# A minibinder against a Thermoprotei nucleotidyltransferase

The target was a nucleotidyltransferase from Thermoprotei, possibly a single domain of the protein, and the binder had 94 residues.

Target sequence: MAQTKEILKKIKKIILKVADEYGVEIDRIILFGSRARGDFEEHSDWDLLVVVKGHMNVKRKRELWYEIYRRINLPLDLLIVSYDDFERNRESVGFIYRYAIAEGRII

Starting binder: MKKREIPVGKAIRKFILYLFLNGKPLTKKQIDILKKIIKENFPDKEVFYEYLDGKDIDDLDEDEFYDFVFSSMPSGFPKGKKIDFEEFKKLLEQ

Folding the sequences together gives this model.
């Protein structure tokens, strides 16, 4: 059954639409955590790392973060990072980026 | 009824969402409590200092704290503390 694949298509569509409304270009969206590994439970979060192109000040990041949560009616754990910060820190131990890269998949 | 516990990092983001849905930002006191919780629950704080450009998490202003939480804060580690979200809310709303 492709239920996860269809849910991910809907999630991606919503994130791209909200980003467009905010004038923000998305570099990639990474699903990680239990839903990427396949060991999730029914109420497990959809763990998402959204990598945006260009700079985004914290006020706009906060607004984008909240708006995405408001539109996605699923248990979500969302992070938003600039491409430059993501690439700079992708191998750093303890940052979410290395974890998301190791087990995640681009949706 | 059995409690469902979640990793502390997820609880922090979930609490912020809960406040935002109710039209409220974090208070300064809540930020200070959250900073303390982060320091106690994440084992490699020297890595966080690298991301924070040598700052202690206690030295982050409000914008820097939100940026850390929304951009890079882990959910938790396998041996990290978990917490019941209703108990977490009660702690922070006192």
């Amino acid at each position: 059954m492709a239920q996860t694949k269809e849910i991910l298509k809907k999630i991606k569509k919503i994130i791209l639409k909200v980003a467009d409304e905010y004038g923000v270009e998305i570099d990639r969206i990474i699903l990680f955590g239990s839903r990427a590994r396949g060991d999730f439970e029914e109420h497990s979060d959809w763990d998402l790392l959204v990598v945006v192109k260009g700079h985004m000040n914290v006020k706009r990041k906060r607004e984008l973060w909240y708006e995405i949560y408001r539109r996605i009616n699923l248990p979500l754990d969302l992070l938003i990072v600039s491409y430059d910060d993501f690439e700079r820190n992708r191998e750093s131990v303890g940052f979410i980026y290395r974890y998301a890269i190791a087990e995640g998949r681009i949706i | 009824m059995k409690k469902r516990e979640i990793p502390v990092g997820k609880a922090i983001r979930k609490f912020i969402l809960y406040l935002f849905l109710n039209g409220k930002p974090l208070t300064k006191k809540q930020i200070d409590i959250l900073k303390k919780i982060i320091k106690e629950n994440f084992p490699d704080k020297e890595v966080f200092y690298e991301y924070l450009d040598g700052k202690d998490i206690d030295d982050l202003d409000e914008d820097e704290f939100y940026d850390f939480v929304f951009s890079s804060m882990p959910s938790g580690f396998p041996k990290g503390k978990k917490i019941d979200f209703e108990e977490f809310k009660k702690l922070l709303e006192q």

The site spanned a helix bearing Lys61, Arg62, Trp65 and Tyr66, a strand around Ile80, the acidic residues Asp45, Asp47 and Asp77, and a patch from Gly94 to Tyr97. All structures and outcomes were computed, not measured.

Each mutant was made from the best design so far, the incumbent, and replaced it only where stated. Substituted residues belong to the binder, and their contact partners to the target.

## Helix 4 and its neighbours

The first mutant was Asp63Phe + Ser72Tyr. Asp63 had rested against Val58, while Ser72 grazed Leu79 and residues 95 to 97. The pair was expected to weaken the complex greatly. Phe63 still met Val58 and Tyr72 hydrogen-bonded to Asp85, but binder residues 4, 17 and 20 lost contacts, suggesting that the added bulk shifted the binder.

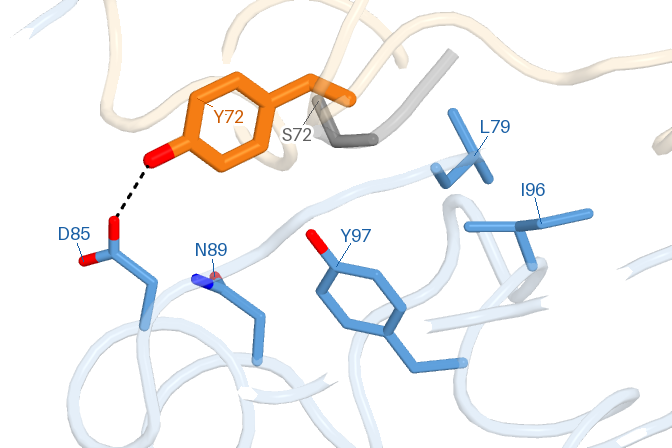
Ser72Tyr near target Leu79, Asp85 and Tyr97, with the old side chain gray, the new one orange and target residues blue. Here and below, any dashes link polar atoms that lie close in one sampled model; the text goes by what most predictions agree on, which may be fewer bonds.

In Leu21Lys + Phe70Ile, Leu21 had packed against target Tyr66, and Phe70 against Arg62 and Trp65, with a backbone hydrogen bond to Ile80. The predicted interface was better, and this mutant became the incumbent. Ile70 kept those contacts and added Lys61, while Lys21 only brushed Tyr66. The branched isoleucine may have fitted the helix face better, though neither substitution was tested alone.

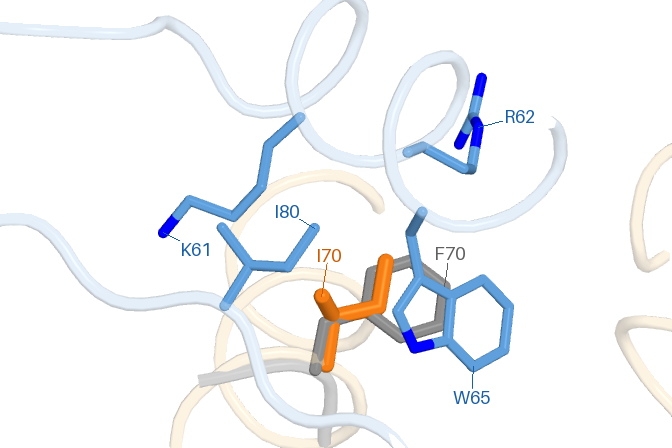
Phe70Ile beside target Lys61, Arg62, Trp65 and Ile80.

Glu50Lys + Tyr66Glu replaced side chains lying against Phe95 and Arg62, respectively. Modelled binding deteriorated versus the incumbent. Lys50 scarcely reached Phe95, while Glu66 formed a salt bridge with Arg62. An exposed ion pair may have been a poor trade for an aromatic ring against arginine.

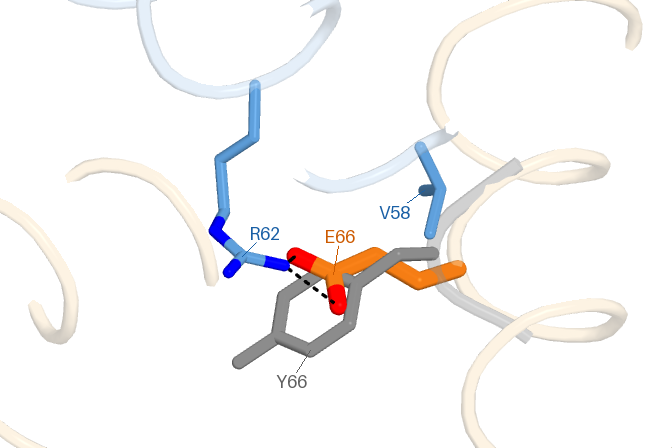
Tyr66Glu beside target Val58 and Arg62.

Next came Pro7Ser + Lys21Leu + Tyr51Glu + Met73Pro. Tyr51 had covered Gly94 and Phe95 and hydrogen-bonded to the Gly94 backbone. Pro7 had no stable partner, Lys21 skimmed target Tyr66, and Met73 skimmed Leu79. The set was expected to weaken the complex. Pro73 packed against Leu79 and Ile96, but Glu51 kept only the Gly94 packing and binder Ser75 lost its bond to Asp77, losses that plausibly outweighed the gains.

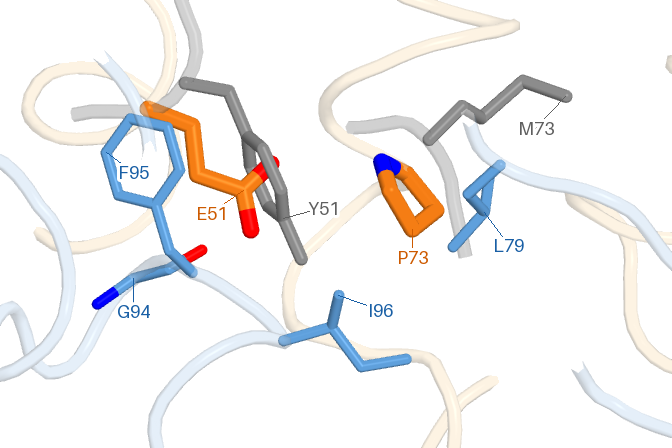
Tyr51Glu and Met73Pro near target Leu79, Gly94, Phe95 and Ile96.

Tyr66Thr + Asp67Phe + Ser71Ile + Pro74Ser changed helix 4 and the following loop. Binder Tyr66 had leaned on Arg62, Asp67 paired with Lys61, and Pro74 grazed Ile96. Ser71 had hydrogen-bonded to Lys61 and the Ile80 backbone, and through its own backbone to Tyr97. The predicted interface was far worse, with no reliable placement of the binder. Removing both polar partners of Lys61 was a possible cause.

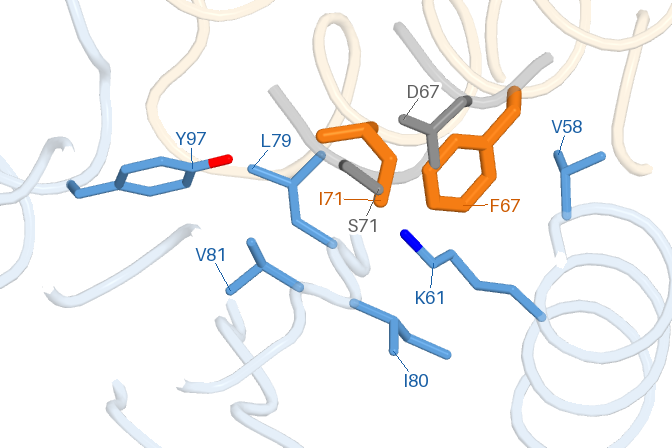
Ser71Ile and Asp67Phe, laid onto the incumbent's pose, near target Lys61, Ile80 and Tyr97.

## Helix 1 and the central strand

In Arg13Trp + Leu17Phe + Glu50Trp + Ser71Val, Arg13 had lain on Trp65 and paired with Asp77, and Leu17 had touched Trp65, Tyr66 and Tyr69. Glu50 had met Phe95, and Ser71 bridged Lys61 and Ile80. Modelled binding fell sharply, and no trustworthy pose emerged. Losing a charge and a hydroxyl while adding three aromatic side chains offered several possible causes.

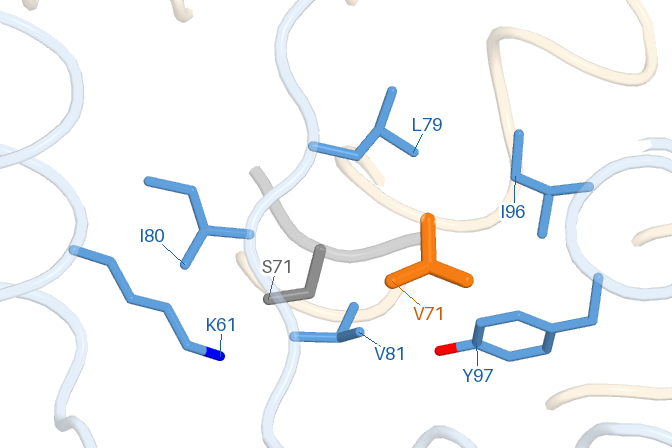
Ser71Val among target Lys61, Ile80, Val81 and Tyr97.

Lys21Asn + Tyr51Met + Ile70Val + Ser71Asp altered the slight contact with target Tyr66, the cover over Gly94 and Phe95, the packing on Lys61, Arg62 and Trp65, and the serine's hydrogen bonds. It was expected to weaken the complex. Val70 lost Arg62, and Met51 the bond to Gly94. Asp71 paired with Lys61 but dropped the bond to Ile80 and sat near Asp85, whose like charge probably repelled it.

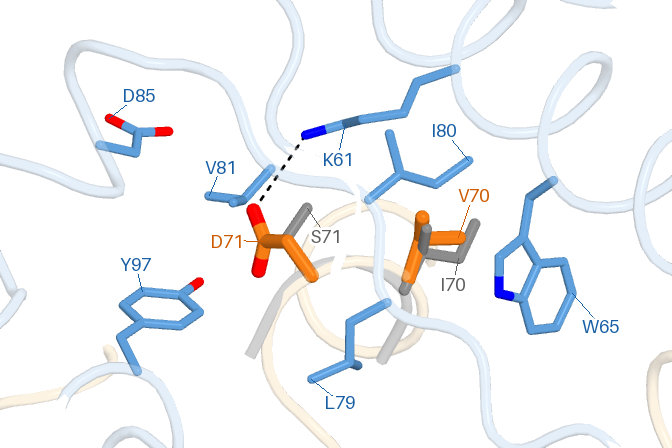
Ile70Val and Ser71Asp near target Lys61, Trp65, Ile80 and Asp85.

Ile16Ser + Tyr66Ala shortened side chains that had packed against Trp65 and Arg62. The predicted interface was far worse, and the binder could not be placed with confidence. Both substitutions removed nonpolar surface that probably supported it against the target helix.

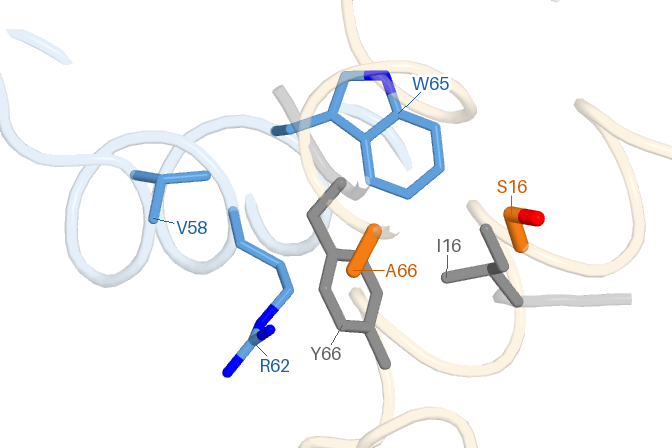
Tyr66Ala and Ile16Ser, laid onto the incumbent's pose, near target Val58, Arg62 and Trp65.

In Leu17Val + Val47Lys + Glu50Asn + Ser71Thr, Leu17 had touched three aromatic rings, Val47 nothing consistently, Glu50 Phe95, and Ser71 its three hydrogen-bond partners. Modelled binding held about steady, and the incumbent stayed. Thr71 kept all three bonds and added Val81, suggesting that a small hydroxyl side chain suited this spot. Val17 lost target Tyr66, Lys47 reached Val93 and Gly94, and binder Lys14 paired with Asp45.

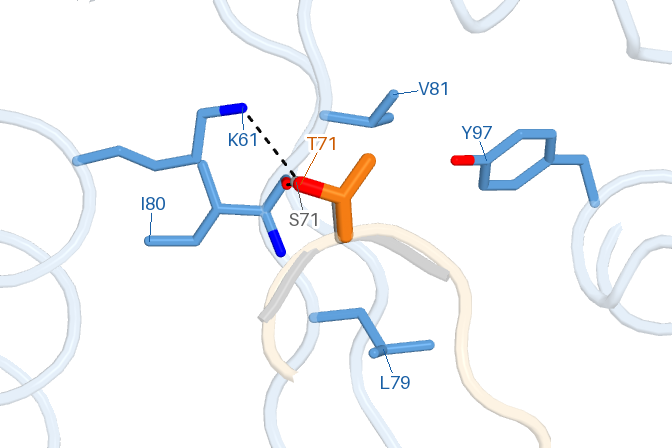
Ser71Thr among target Lys61, Ile80, Val81 and Tyr97.

Tyr66Gln + Ser71Asn put amides in place of the ring on Arg62 and the hydroxyl between Lys61 and Ile80. The pair was expected to weaken the complex greatly. Gln66 still met Arg62, but Asn71 retained only the bond to Ile80, perhaps because an amide could not match the hydroxyl's geometry.

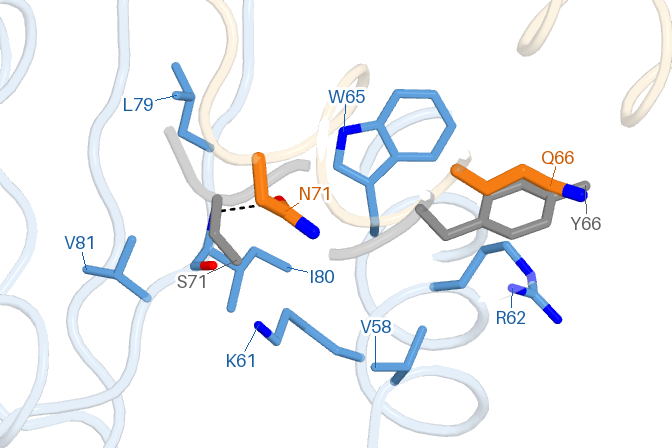
Ser71Asn and Tyr66Gln near target Lys61, Arg62 and Ile80.

Lys21Leu + Ser71Gln changed the residue grazing target Tyr66 and, again, the bridging serine. The predicted interface was worse than the incumbent's. Gln71 bonded to Lys61 and Asp85 but missed the Ile80 backbone, and binder Leu17 lost Trp65 and Tyr66. The longer side chain may have displaced the binder.

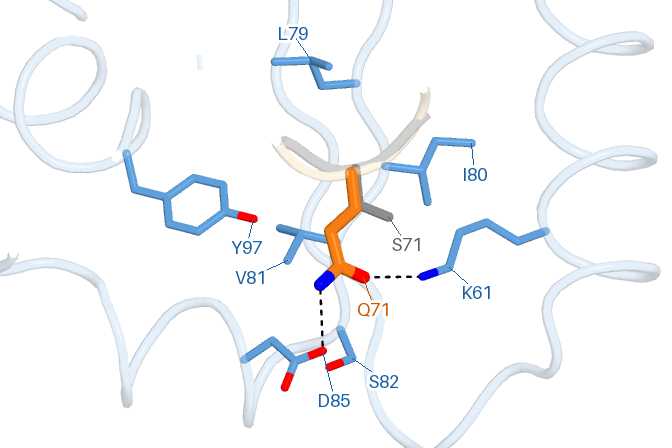
Ser71Gln near target Lys61, Ile80, Val81 and Asp85.

## The Lys61 and Arg62 face and the acidic patch

In Leu17Met + Tyr66Met + Asp67Asn + Ile70Val, the old residues had supplied aromatic contacts, packing on Arg62, the Lys61 salt bridge, and packing across Lys61, Arg62 and Trp65, respectively. Modelled binding declined. Both methionines kept their partners, but Asn67 offered Lys61 only a hydrogen bond and Val70 again missed Arg62, probably loosening the hold on this helix.

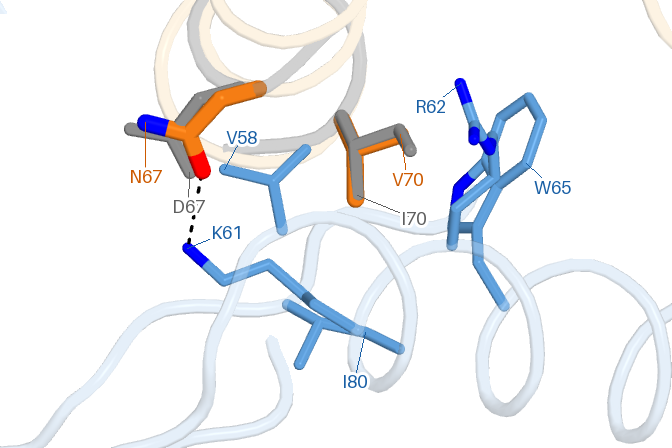
Ile70Val and Asp67Asn near target Val58, Lys61, Arg62 and Trp65.

Lys10Tyr + Asp63Ile + Asp67Val + Ile70Glu replaced the salt-bridge partners of Asp45, Lys59 and Lys61, along with the isoleucine against Trp65. It was expected to weaken the complex greatly and gave no dependable pose. Three lost ion pairs and a charge at a packed position were all plausible causes.

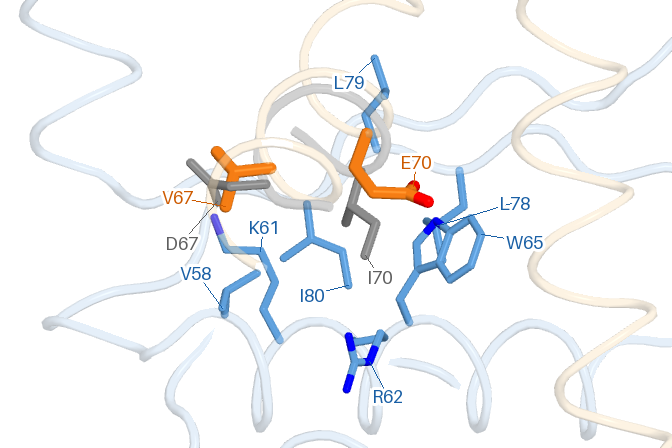
Ile70Glu and Asp67Val, laid onto the incumbent's pose, near target Lys61, Arg62, Trp65 and Ile80.

In Glu50Asp + Glu62Gln, Glu50 had rested on Phe95, and binder Glu62 had just reached target Arg62. The predicted interface was about equal to that of the incumbent, which was kept. Asp50 only grazed Phe95 and Gln62 had no lasting contact, so both original contacts seemed peripheral.

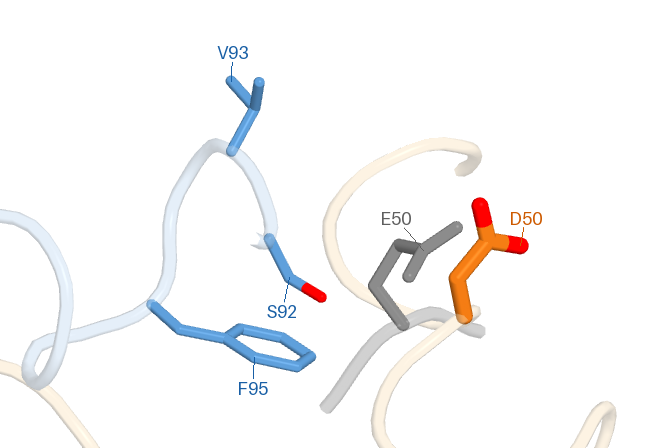
Glu50Asp beside target Ser92, Val93 and Phe95.

Lys10Glu + Arg13Asn + Glu50Asp + Tyr51Ile altered the partners of Asp45 and Asp77 and two residues against Phe95. Modelled binding deteriorated sharply, leaving the pose unresolved. Since Glu50Asp had been tolerated before, suspicion fell on the other three, especially the loss of positive charge facing the aspartates.

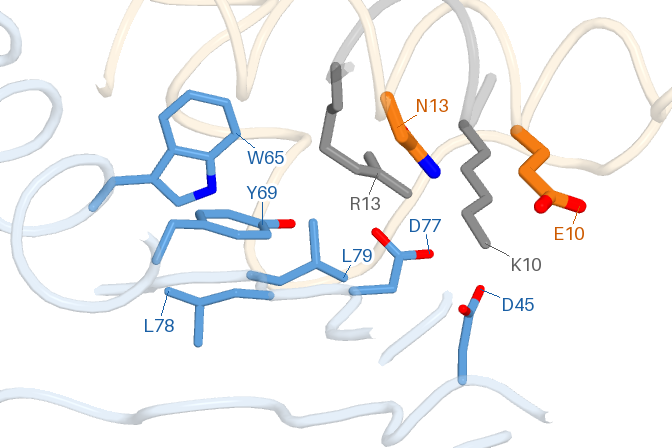
Arg13Asn and Lys10Glu, laid onto the incumbent's pose, near target Asp45, Trp65 and Asp77.

## The aromatic surfaces

Ser72Lys + Met73Phe changed two residues that lightly touched Leu79, with Ser72 also skimming Ile96 and Tyr97. The pair was expected to weaken the complex. Lys72 packed against Phe95 and Phe73 still only brushed Leu79; these contacts did not explain the decline.

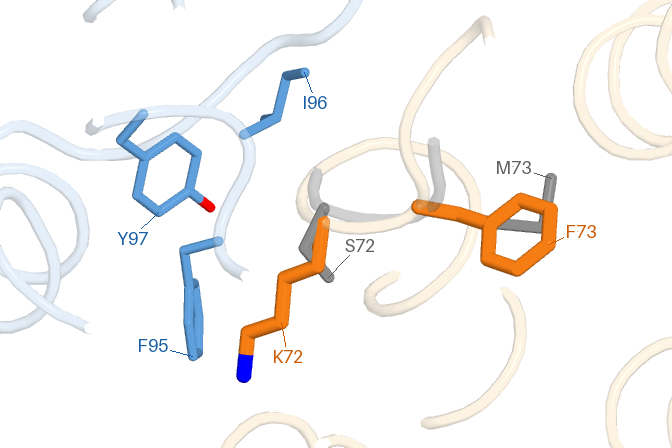
Ser72Lys and Met73Phe near target Phe95, Ile96 and Tyr97.

In Ile6Tyr + Leu17Val, Ile6 had lacked a stable partner and Leu17 had contacted Trp65, Tyr66 and Tyr69. The predicted interface was better, and the mutant became the incumbent. Tyr6 grazed Asp45 and Val17 gave up Tyr66, while binder Lys14 paired with Asp45 and binder Ser72 gained a backbone bond to Ile96. The Lys14 bridge had accompanied Val17 before, hinting that the smaller residue let helix 1 settle differently.

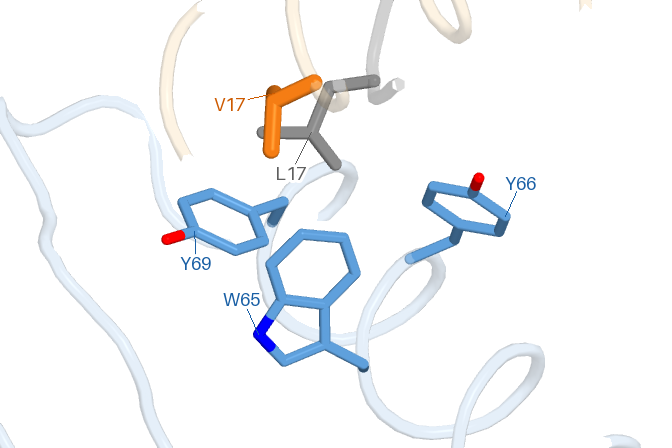
Leu17Val against target Trp65, Tyr66 and Tyr69.

Phe20Leu + Pro25Leu + Ser72Ala + Met73Leu followed. Phe20 had touched only target Tyr66, and Pro25 nothing steadily. Ser72 had met Phe95 and bonded to Ile96, while Met73 skimmed Leu79 and Ile96. Modelled binding improved, making this the new incumbent. Leu20 spanned Arg62, Trp65 and Tyr66, Leu25 reached Arg62, and binder Lys14 bonded to the Leu76 backbone. Broader cover of the target helix may have outweighed lost bonds to Ile96 and Gly94.

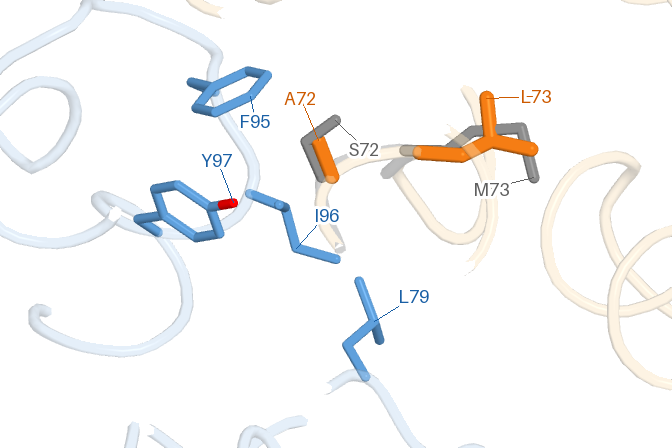
Ser72Ala and Met73Leu near target Leu79, Phe95, Ile96 and Tyr97.

In Leu20Gln + Val47Lys + Phe48Leu + Pro74Asp, Leu20 had spanned three helix residues, Val47 and Phe48 had packed against Phe95, and Pro74 against Ile96. The set was expected to weaken the complex. Gln20 kept only target Tyr66, and Lys47 and Leu48 merely grazed Phe95. Asp74 gained a backbone bond to Gly94, apparently too little to offset the thinner packing.

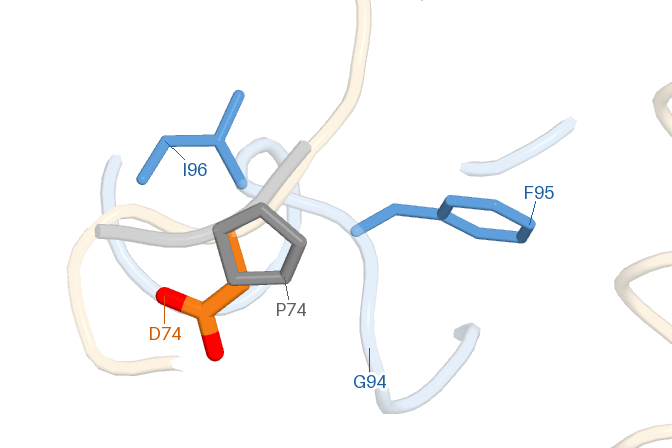
Pro74Asp beside target Gly94, Phe95 and Ile96.

## The whole interface

The best design carried Ile6Tyr + Leu17Val + Phe20Leu + Leu21Lys + Pro25Leu + Phe70Ile + Ser72Ala + Met73Leu. Its interface was confidently modelled, and its predicted binding was far better than that of the starting design.

Final binder: MKKREYPVGKAIRKFIVYLLKNGKLLTKKQIDILKKIIKENFPDKEVFYEYLDGKDIDDLDEDEFYDFVISALPSGFPKGKKIDFEEFKKLLEQ

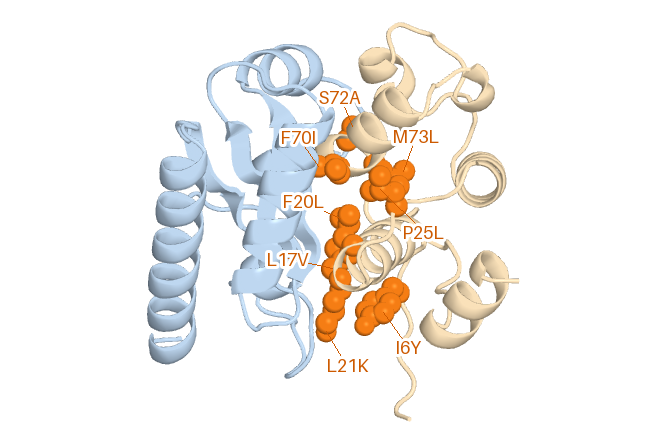
The final complex, with the target pale blue, the binder pale orange and the side chains that differ from the start as orange spheres.

Every mutant combined substitutions, so these preferences remain inferences. Against the target's Arg62, Trp65 and Tyr66 face, the predictions favored aliphatic side chains at binder positions 16, 17, 20, 25 and 70, with tyrosine retained at 66. They favored serine or threonine at 71, bonding to both Lys61 and the Ile80 backbone, and aspartate at 67 to pair with Lys61. The target's aspartates were best met by binder Lys10, Arg13 and Lys14, and its Phe95 by binder Val47, Phe48, Tyr51 and a small residue at 72.

The predictions disfavored larger or hydroxyl-free side chains at binder position 71, bulk at 72, shortening or charging Ile70, and removing the charges that faced the target's aspartates and Lys61. A new salt bridge or hydrogen bond was seldom enough when existing packing or backbone bonds were given up along with it.